# Nanobody against Macrococcus acylphosphatase: the interface, one substitution at a time

The target is acylphosphatase from Macrococcus, possibly one domain of a longer protein. The binder is a 117-residue nanobody. Both are numbered sequentially along the chain shown, not by an antibody scheme.

Target sequence: MITEHIRVYGRVQGVGFRNATAKLASKFKVTGTVQNVDDFVEVFISGEYDEVKAFSDKVIKGPAPFSKVISYEIKEISFRDFKQFKQI

Starting binder sequence: QVQLQESGGGLVQPGGSLRLSCAASGSTSSINYRGWYRQAPGKQRELVAAIFSNGAILYADSVKGRFTISRDNAKNTVYLQMNSLKPEDTAVYYCTAWIDVESPRYWGQGTQVTVSS

In silico complex, binder last:
Amino acid sequence: MITEHIRVYGRVQGVGFRNATAKLASKFKVTGTVQNVDDFVEVFISGEYDEVKAFSDKVIKGPAPFSKVISYEIKEISFRDFKQFKQI
Amino acid sequence: QVQLQESGGGLVQPGGSLRLSCAASGSTSSINYRGWYRQAPGKQRELVAAIFSNGAILYADSVKGRFTISRDNAKNTVYLQMNSLKPEDTAVYYCTAWIDVESPRYWGQGTQVTVSS
Repeated sequence: MITEHIRVYGRVQGVGFRNATAKLASKFKVTGTVQNVDDFVEVFISGEYDEVKAFSDKVIKGPAPFSKVISYEIKEISFRDFKQFKQI
Repeated sequence: QVQLQESGGGLVQPGGSLRLSCAASGSTSSINYRGWYRQAPGKQRELVAAIFSNGAILYADSVKGRFTISRDNAKNTVYLQMNSLKPEDTAVYYCTAWIDVESPRYWGQGTQVTVSS
């Protein structure tokens, strides 16, 4: 079990990014959060390594059709236990 | 640690120009994000422009076409060229930087820009 802490920048706020991310999360065995923060979207993804990596690869490509990710940062951190994947 | 120092603020008439500078010192080779925020009295701090280590640039819609962010890596300095200034650009301008998602965001002390006749 791992947790990834992600920040995505670009046309990522006000374009359905959080909603699309949360809907996409239902296709993976992951928990976590997605939130608008400052000029980025912050994502925490917890789960088994392969599930987390597969989901985060889709997140950084921009899961919403009108989103555009121009840069991102990912770091693996100590596992955080979330009950579900939640848009906040 | 990273220390940030802004300069170049001042009083300017509408339609005028200013160039802000943000010099960074300390552990600057690890910085992935350099940017400018502003805060007008009674308003929330808002993004103006950012430049990433990969060369990507982000502008707030309110400044596109008027402001240009650039950098000089040899001097560890980012610049904000502000043209066609308007009274609504009046604010304290803060430069910001950060290394990674787990480090704190670094802020300068701010430089005042006042656009008034």

The starting nanobody sits on an edge of the target made of strand residues (His5, Arg7, Tyr9, Phe40, Ile70, Ser71, Glu73, Lys75) and nearby loop residues (Gly10, Asp39, Ile77). It is a mixed surface, with greasy and aromatic patches between charges of both signs. In the starting model, binder Tyr33 (CDR1) and Tyr37 (framework) hold target Asp39, and Arg105 (CDR3) forms a salt bridge with it. Phe52, Ala56 and Leu58 (CDR2) cover the area around Tyr9 and Ile70. Trp98 and Val101 (CDR3) fill the middle, while Asp100 and Glu102 (CDR3) face Lys75.

All the structures here are modelled, and every verdict on binding is likewise computed, from how a structure prediction model rates the interface; nothing has been measured, so whether any of these designs binds is unknown. Each variant is compared with the reference, meaning the best design so far.

## 1. Val101 to Ala with Arg105 to Trp

Given Val101 to Ala and Arg105 to Trp, both in CDR3, the model would expect binding that is diminished, so the starting design stays the reference. There, Val101 packs against target His5, Arg7, Glu73 and Lys75, and its backbone hydrogen-bonds to Arg7. Arg105 pairs with Asp39. The variant has no reliable placement on the target. Alanine offers less surface and tryptophan carries no charge for Asp39, so either could plausibly hurt; the pair can't be separated.

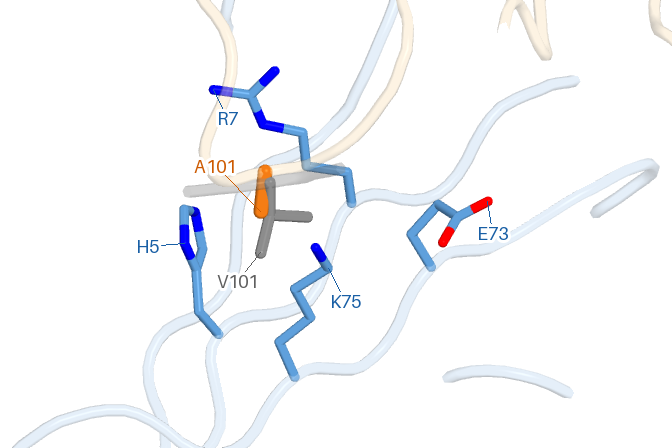
Val101 to Ala, old side chain gray, new one orange, with target His5, Arg7, Glu73 and Lys75 in blue. Dashes in these pictures mark polar contacts in a single prediction; the discussion ignores those that don't recur across predictions.

## 2. Trp98 to Met

The Trp98 to Met variant of the binder is predicted to gain affinity, by a large margin, and becomes the reference. Trp98, in CDR3, lies across target Arg7, Tyr9 and Phe40. Met98 keeps Tyr9 and Phe40 but gives up Arg7. Elsewhere, Phe52 now reaches Ile70 and the backbone of Asp100 hydrogen-bonds to Arg7. My inference is that a slimmer, flexible, still greasy side chain suits the two aromatics while letting its neighbours settle closer.

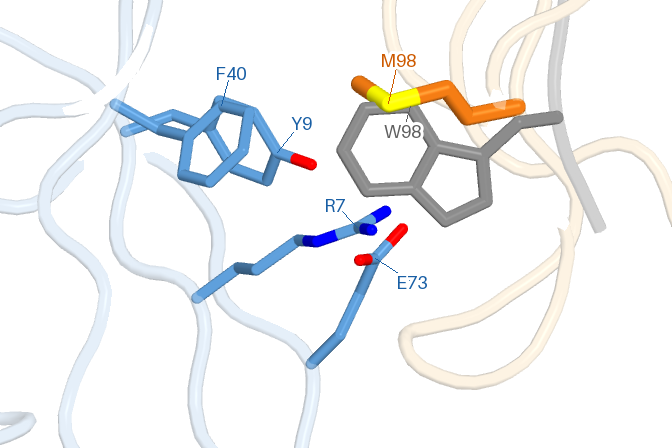
Trp98 to Met, shown with target Arg7, Tyr9, Phe40 and Glu73.

## 3. Glu102 to Leu

Computed against the reference, Glu102 to Leu comes out strongly negative for binding, and is dropped. Glu102, in CDR3, forms a salt bridge with target Lys75 and packs against Lys75 and Ile77. Leu102 keeps only the packing on Lys75, and the hydrogen bond from Asp100's backbone to Arg7 disappears too. The likely problem is that leucine has no negative charge to offer a lysine.

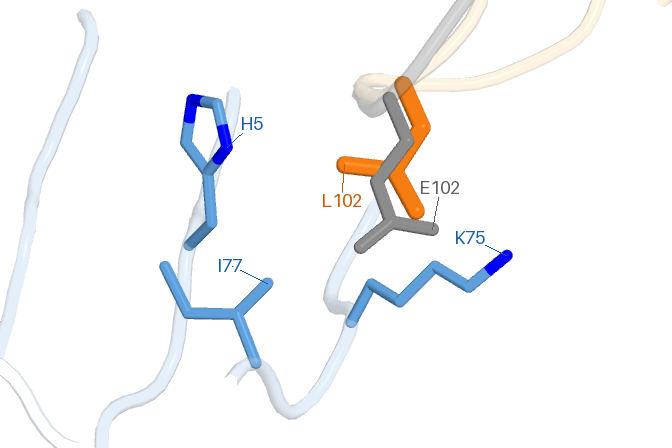
Glu102 to Leu, shown with target His5, Lys75 and Ile77.

## 4. Leu58 to Ile with Asp100 to Gly

Given Leu58 to Ile in CDR2 and Asp100 to Gly in CDR3, the model would expect binding that is improved, and the double variant becomes the reference. Leu58 packs on target Gly10 and Ile70; Ile58 stays on Ile70 but swaps Gly10 for Tyr9. Gly100 keeps the hydrogen bond to Arg7, which makes sense because the backbone supplies it, not the side chain. Phe52 and Ala56 both lose Ile70, so the gain isn't a matter of more contacts, and it can't be assigned to either substitution.

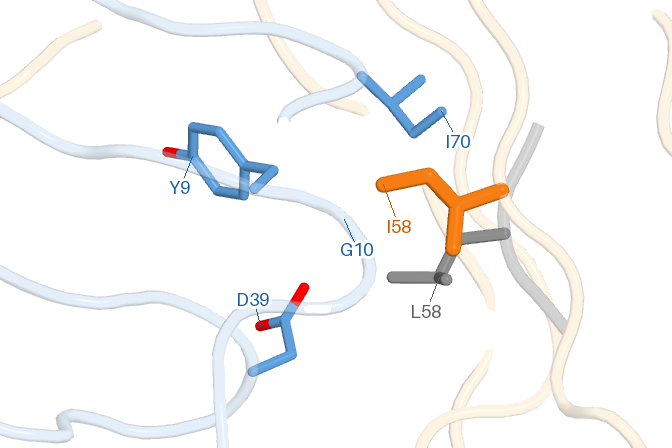
Leu58 to Ile, shown with target Tyr9, Gly10, Asp39 and Ile70.

## 5. Glu102 to Asp with Arg105 to Lys

The variant carrying Glu102 to Asp and Arg105 to Lys, both in CDR3, is predicted to lose affinity heavily, and the reference stands. In the reference, Glu102 hydrogen-bonds to target His5 and packs on Lys75, while Arg105 forms salt bridges with Asp38 and Asp39 and packs on Asp38. The model finds no dependable arrangement for the variant. Both substitutions preserve charge, so a lost charge isn't the explanation, and this pair alone doesn't say which one matters.

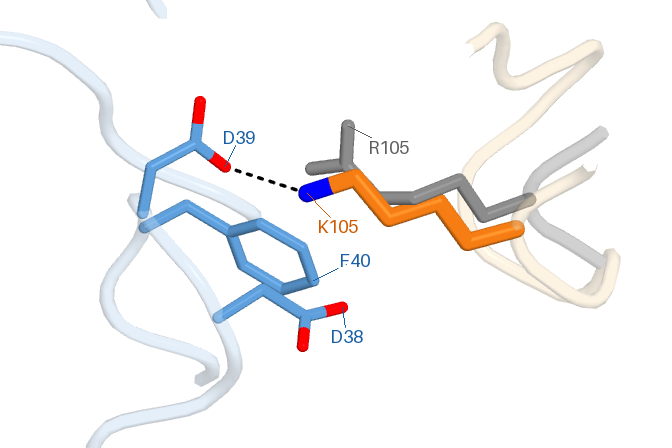
Arg105 to Lys, shown with target Asp38, Asp39 and Phe40.

## 6. Arg105 to Lys

Computed alone against the same reference, Arg105 to Lys is again strongly negative for binding, so it isn't kept. The salt bridges to target Asp38 and Asp39 have no trustworthy replacement, as the modelled complex falls apart. This substitution is therefore enough by itself to produce a large predicted loss. Lysine has the same positive charge, but arginine's broader head group can make more hydrogen bonds, which probably matters beside two aspartates.

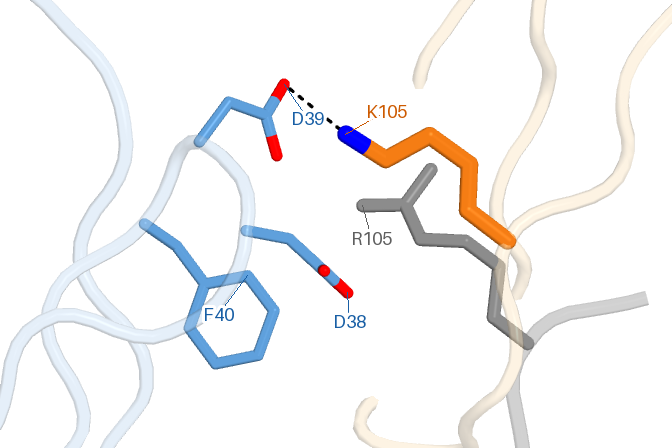
Arg105 to Lys as a single substitution, shown with target Asp38, Asp39 and Phe40.

## 7. Thr28 to Val with Ile99 to Leu

Given Thr28 to Val in CDR1 and Ile99 to Leu in CDR3, the model would expect binding that is improved, and the variant becomes the reference. Neither position does much at the interface: residue 28 has no lasting contact before or after, and Ile99 only grazes target Glu73, a touch that Leu99 loses. The gains are next door, where Val101 now packs on Ile6 and Ser103's backbone hydrogen-bonds to Arg7. An indirect effect on the loop is possible, but the contacts don't show how it would arise, or from which substitution.

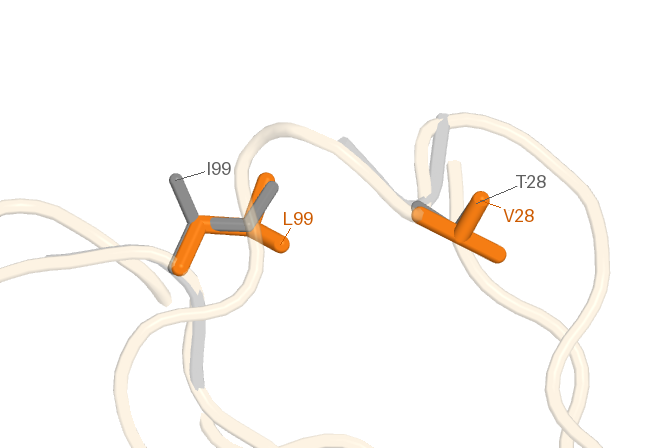
Thr28 to Val and Ile99 to Leu; no target residue is close enough to be drawn.

## 8. Arg34 to Met

The Arg34 to Met variant of the binder is predicted to gain affinity, and becomes the reference. Residue 34 is in CDR1 and makes no stable contact with the target as either arginine or methionine. The one gain at the interface is that Ile58 packs on target Gly10 again. That is a thin basis for the improvement, so I'd treat the cause as unexplained.

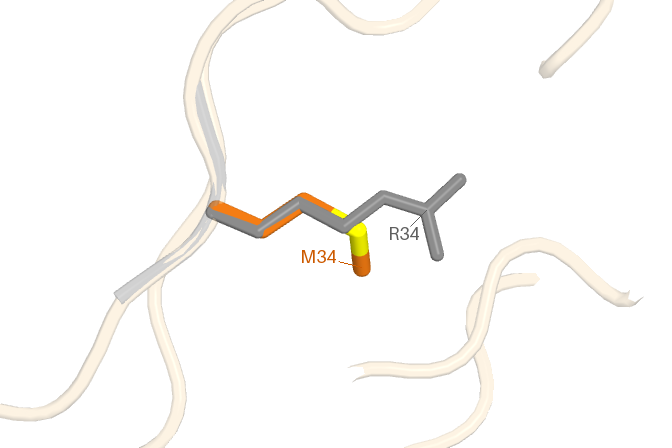
Arg34 to Met; no target residue is close enough to be drawn.

## 9. Ser103 to Ala with Arg105 to Gln

Computed against the reference, Ser103 to Ala plus Arg105 to Gln, both in CDR3, is strongly negative for binding, and is set aside. Ser103 contributes a backbone hydrogen bond to target Arg7, which alanine could in principle still make. Arg105 holds Asp38 and Asp39 through salt bridges, which neutral glutamine cannot. The variant has no credible bound pose. The lost charge is the likelier culprit, though the two substitutions aren't tested apart here.

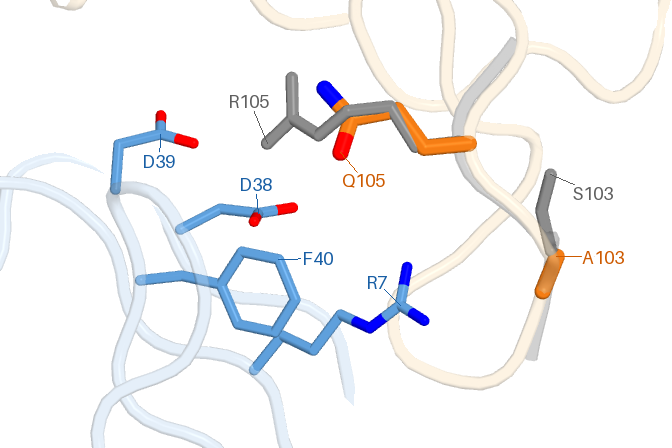
Arg105 to Gln and Ser103 to Ala, laid onto the earlier design's pose, with target Arg7, Asp38, Asp39 and Phe40.

## 10. Val101 to His with Glu102 to Asn

Given Val101 to His and Glu102 to Asn, neighbours in CDR3, the model would expect binding that is sharply diminished, so the reference is unchanged. Val101 packs against target His5, Ile6, Arg7, Glu73 and Lys75 and bonds to Arg7 through its backbone; Glu102 packs on Ile77. None of this can be placed with confidence in the variant. Histidine is more polar than valine, and asparagine lacks glutamate's charge. Either could be to blame.

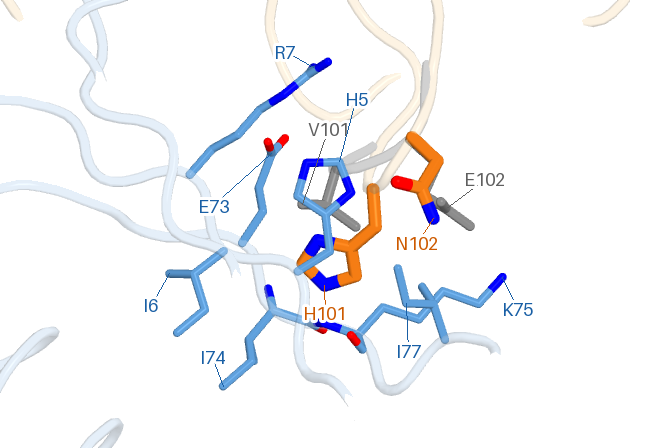
Val101 to His and Glu102 to Asn, laid onto the earlier design's pose, with target His5, Ile6, Arg7, Glu73, Ile74, Lys75 and Ile77.

## 11. Glu102 to Asp

The Glu102 to Asp variant of the binder is predicted to keep its affinity, with about the same result as the reference, which stays in place. In CDR3, Glu102 packs on target Ile77; Asp102 gives that up and forms a salt bridge with Lys75 instead. The two contacts may roughly offset each other. Either acid seems acceptable here, in contrast to the leucine of trial 3.

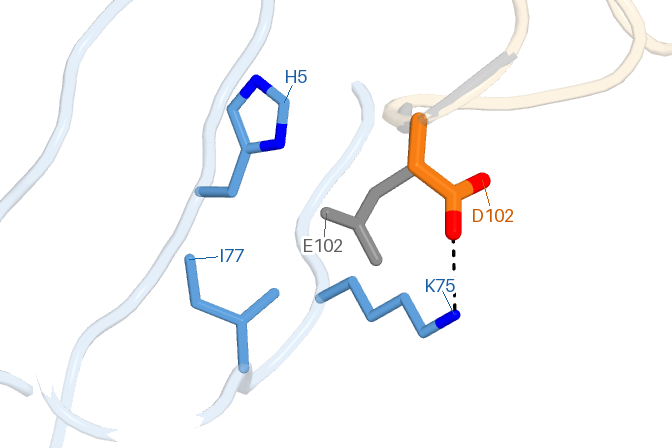
Glu102 to Asp, shown with target His5, Lys75 and Ile77.

## 12. Phe52 to Asp

Computed against the reference, Phe52 to Asp is strongly negative for binding, and goes no further. Phe52, in CDR2, packs on target Tyr9 and Ser71. With aspartate there, the model can't settle on a bound arrangement. A small charged side chain is a poor stand-in for a large greasy ring against a tyrosine.

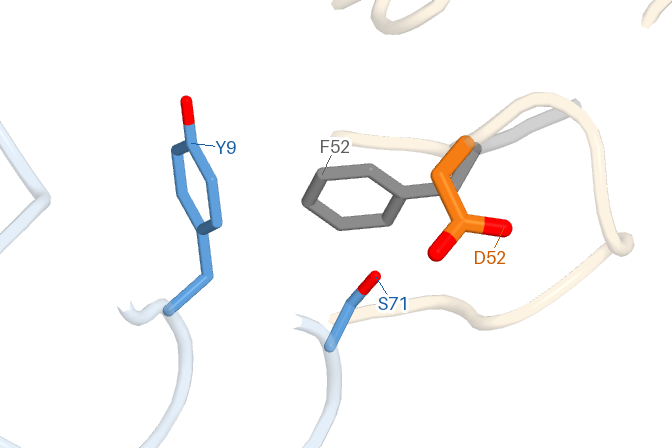
Phe52 to Asp, laid onto the earlier design's pose, with target Tyr9 and Ser71.

## 13. Phe52 to Lys

Given Phe52 to Lys, the model would expect binding that is greatly diminished, and the reference holds. The same CDR2 contacts with target Tyr9 and Ser71 are at stake, and again no convincing complex emerges. Lysine is longer than aspartate and has the opposite charge, so the shared fault is probably the loss of the greasy aromatic ring rather than the sign of the charge.

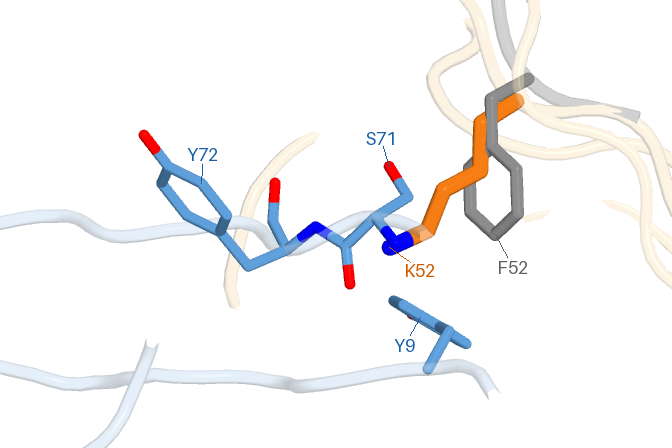
Phe52 to Lys, laid onto the earlier design's pose, with target Tyr9, Ser71 and Tyr72.

## 14. Val101 to Gln

The Val101 to Gln variant of the binder is predicted to lose affinity, and by a lot, so it isn't adopted. This time the CDR3 position is changed alone. Val101 packs among target His5, Ile6, Arg7, Glu73 and Lys75, with its backbone bonded to Arg7, and the model has no firm position for Gln101. Glutamine is longer and polar, which probably doesn't suit a spot filled by a compact greasy side chain.

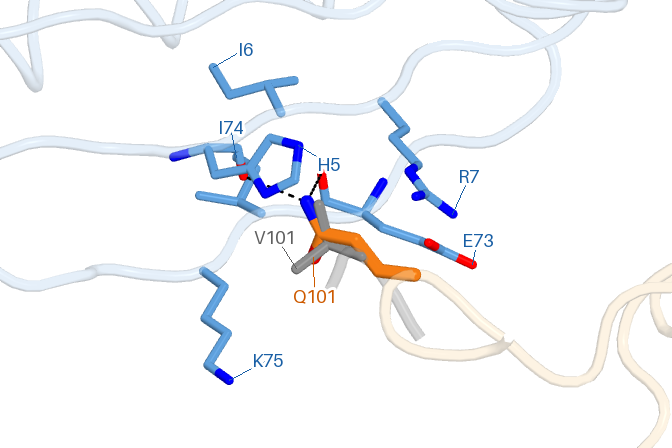
Val101 to Gln, shown with target His5, Ile6, Arg7, Glu73, Ile74 and Lys75.

## 15. Tyr33 to His

Computed against the reference, Tyr33 to His is strongly negative for binding, and is left out. Tyr33, in CDR1, packs on target Tyr9 and Asp39 and hydrogen-bonds to Asp39. His33 keeps Tyr9 but loses Asp39 altogether. Met98 shifts from Tyr9 to Arg7, Ile58 loses Gly10 and Val101 loses Ile6. Histidine is aromatic, but smaller and without tyrosine's hydroxyl, which may be why it falls short.

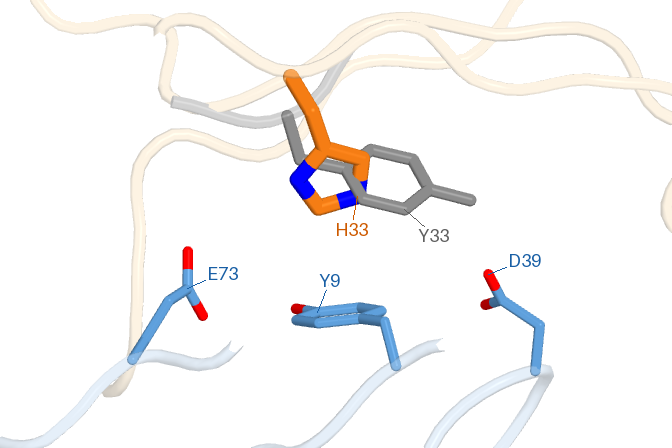
Tyr33 to His, shown with target Tyr9, Asp39 and Glu73.

## 16. Phe52 to Tyr with Gly100 to His

Given Phe52 to Tyr in CDR2 and Gly100 to His in CDR3, the model would expect binding that is much diminished, so the reference remains. The contacts alone wouldn't suggest it. Tyr52 keeps target Tyr9 and Ser71 and adds Ile70, His100 keeps its backbone bond to Arg7, and Asn54, Ala56 and Val101 all gain contacts; only Ile58's packing on Tyr9 is lost. The cause stays open, as does which substitution is responsible.

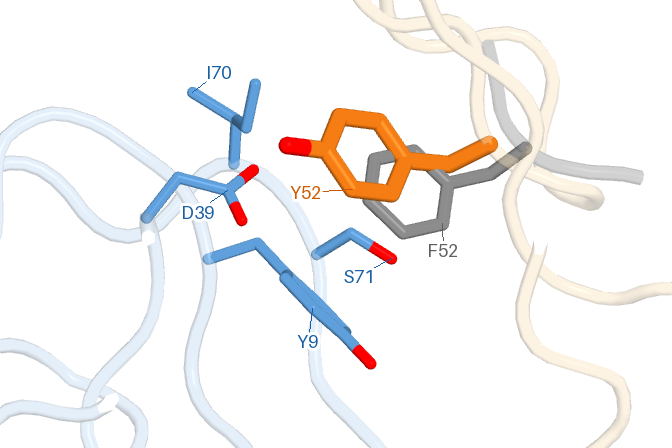
Phe52 to Tyr, shown with target Tyr9, Asp39, Ile70 and Ser71.

## 17. Met98 to Ile with Ser103 to Glu

The variant with Met98 to Ile and Ser103 to Glu, both in CDR3, is predicted to lose affinity, and the reference is kept. Met98 packs on target Tyr9 and Phe40, whereas Ile98 makes only marginal contact with them and Arg7. Glu103 retains the backbone bond to Arg7, but Gly100 loses its own. Isoleucine is shorter than methionine and may not reach as well, though glutamate's part can't be excluded.

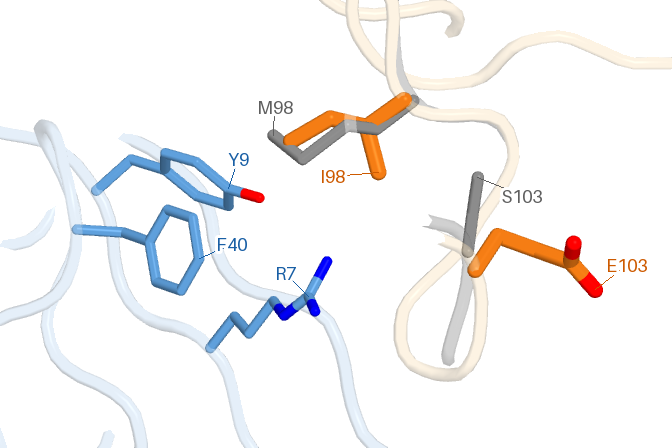
Met98 to Ile and Ser103 to Glu, shown with target Arg7, Tyr9 and Phe40.

## 18. Tyr33 to Arg

Computed against the reference, Tyr33 to Arg is strongly negative for binding, and is discarded. On paper the CDR1 swap looks reasonable: Arg33 still packs on target Tyr9 and trades the hydrogen bond to Asp39 for a salt bridge. Yet Met98 moves off Tyr9 onto Arg7 and Ile58 loses Gly10, as with histidine. A charge for Asp39 apparently doesn't make up for losing tyrosine's aromatic ring.

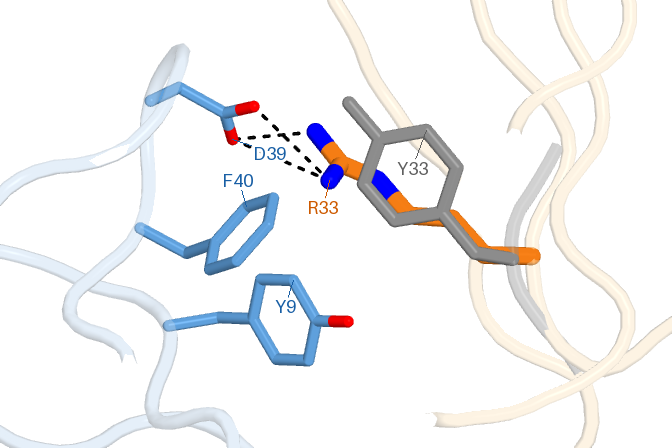
Tyr33 to Arg, shown with target Tyr9, Asp39 and Phe40.

## 19. Phe52 to Ile with Glu102 to Asp

Given Phe52 to Ile in CDR2 and Glu102 to Asp in CDR3, the model would expect binding that is severely diminished, and the reference survives. Ile52 still packs on target Tyr9 and Ser71, and Asp102 forms its salt bridge with Lys75, but Ile58 loses both Tyr9 and Gly10. Glu102 to Asp alone is neutral on this same reference, so suspicion falls on Ile52, which is greasy but not aromatic.

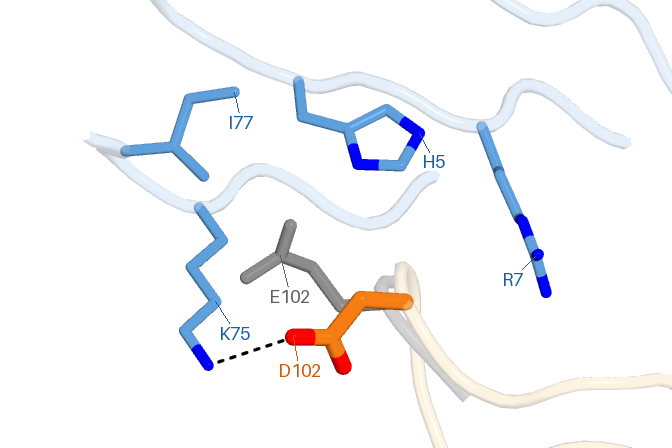
Glu102 to Asp, shown with target His5, Arg7, Lys75 and Ile77.

## The best design, and what this target wants

The overall best is the reference set in trial 8. It carries Thr28 to Val, Arg34 to Met, Leu58 to Ile, Trp98 to Met, Ile99 to Leu and Asp100 to Gly, and is predicted to bind far better than the start.

Final binder sequence: QVQLQESGGGLVQPGGSLRLSCAASGSVSSINYMGWYRQAPGKQRELVAAIFSNGAIIYADSVKGRFTISRDNAKNTVYLQMNSLKPEDTAVYYCTAMLGVESPRYWGQGTQVTVSS

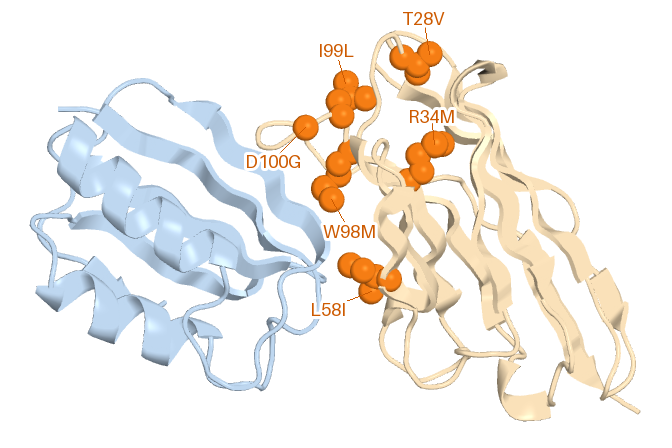
The whole final complex, target pale blue and binder pale orange, with side chains that differ from the start as orange spheres.

The predictions favor a binder that anchors both ends of the site and keeps a greasy middle. At the Asp38 and Asp39 end, keep arginine at 105: lysine fails alone, and the variants with tryptophan or glutamine fail too, though each has a second change. Keep tyrosine at 33, since neither histidine nor arginine replaces it.

Around Tyr9, position 52 favors phenylalanine. Avoid charge there; isoleucine looks poor, and tyrosine is unresolved because it was only tried alongside His100. Position 98 wants a slim, flexible, greasy side chain, with methionine well ahead of tryptophan and isoleucine doubtful. Isoleucine at 58 and glycine at 100 are reasonable, but their gain is shared.

In the middle, keep valine at 101. Glutamine fails alone, and alanine and histidine do poorly in company. By Lys75, position 102 needs an acid, either glutamate or aspartate, and not leucine. Positions 28, 34 and 99 show that changes away from direct contact can also help, for reasons the contacts leave unclear. One untested blemish remains: binder Lys64 sits near target Arg11, two like charges that may be worth separating.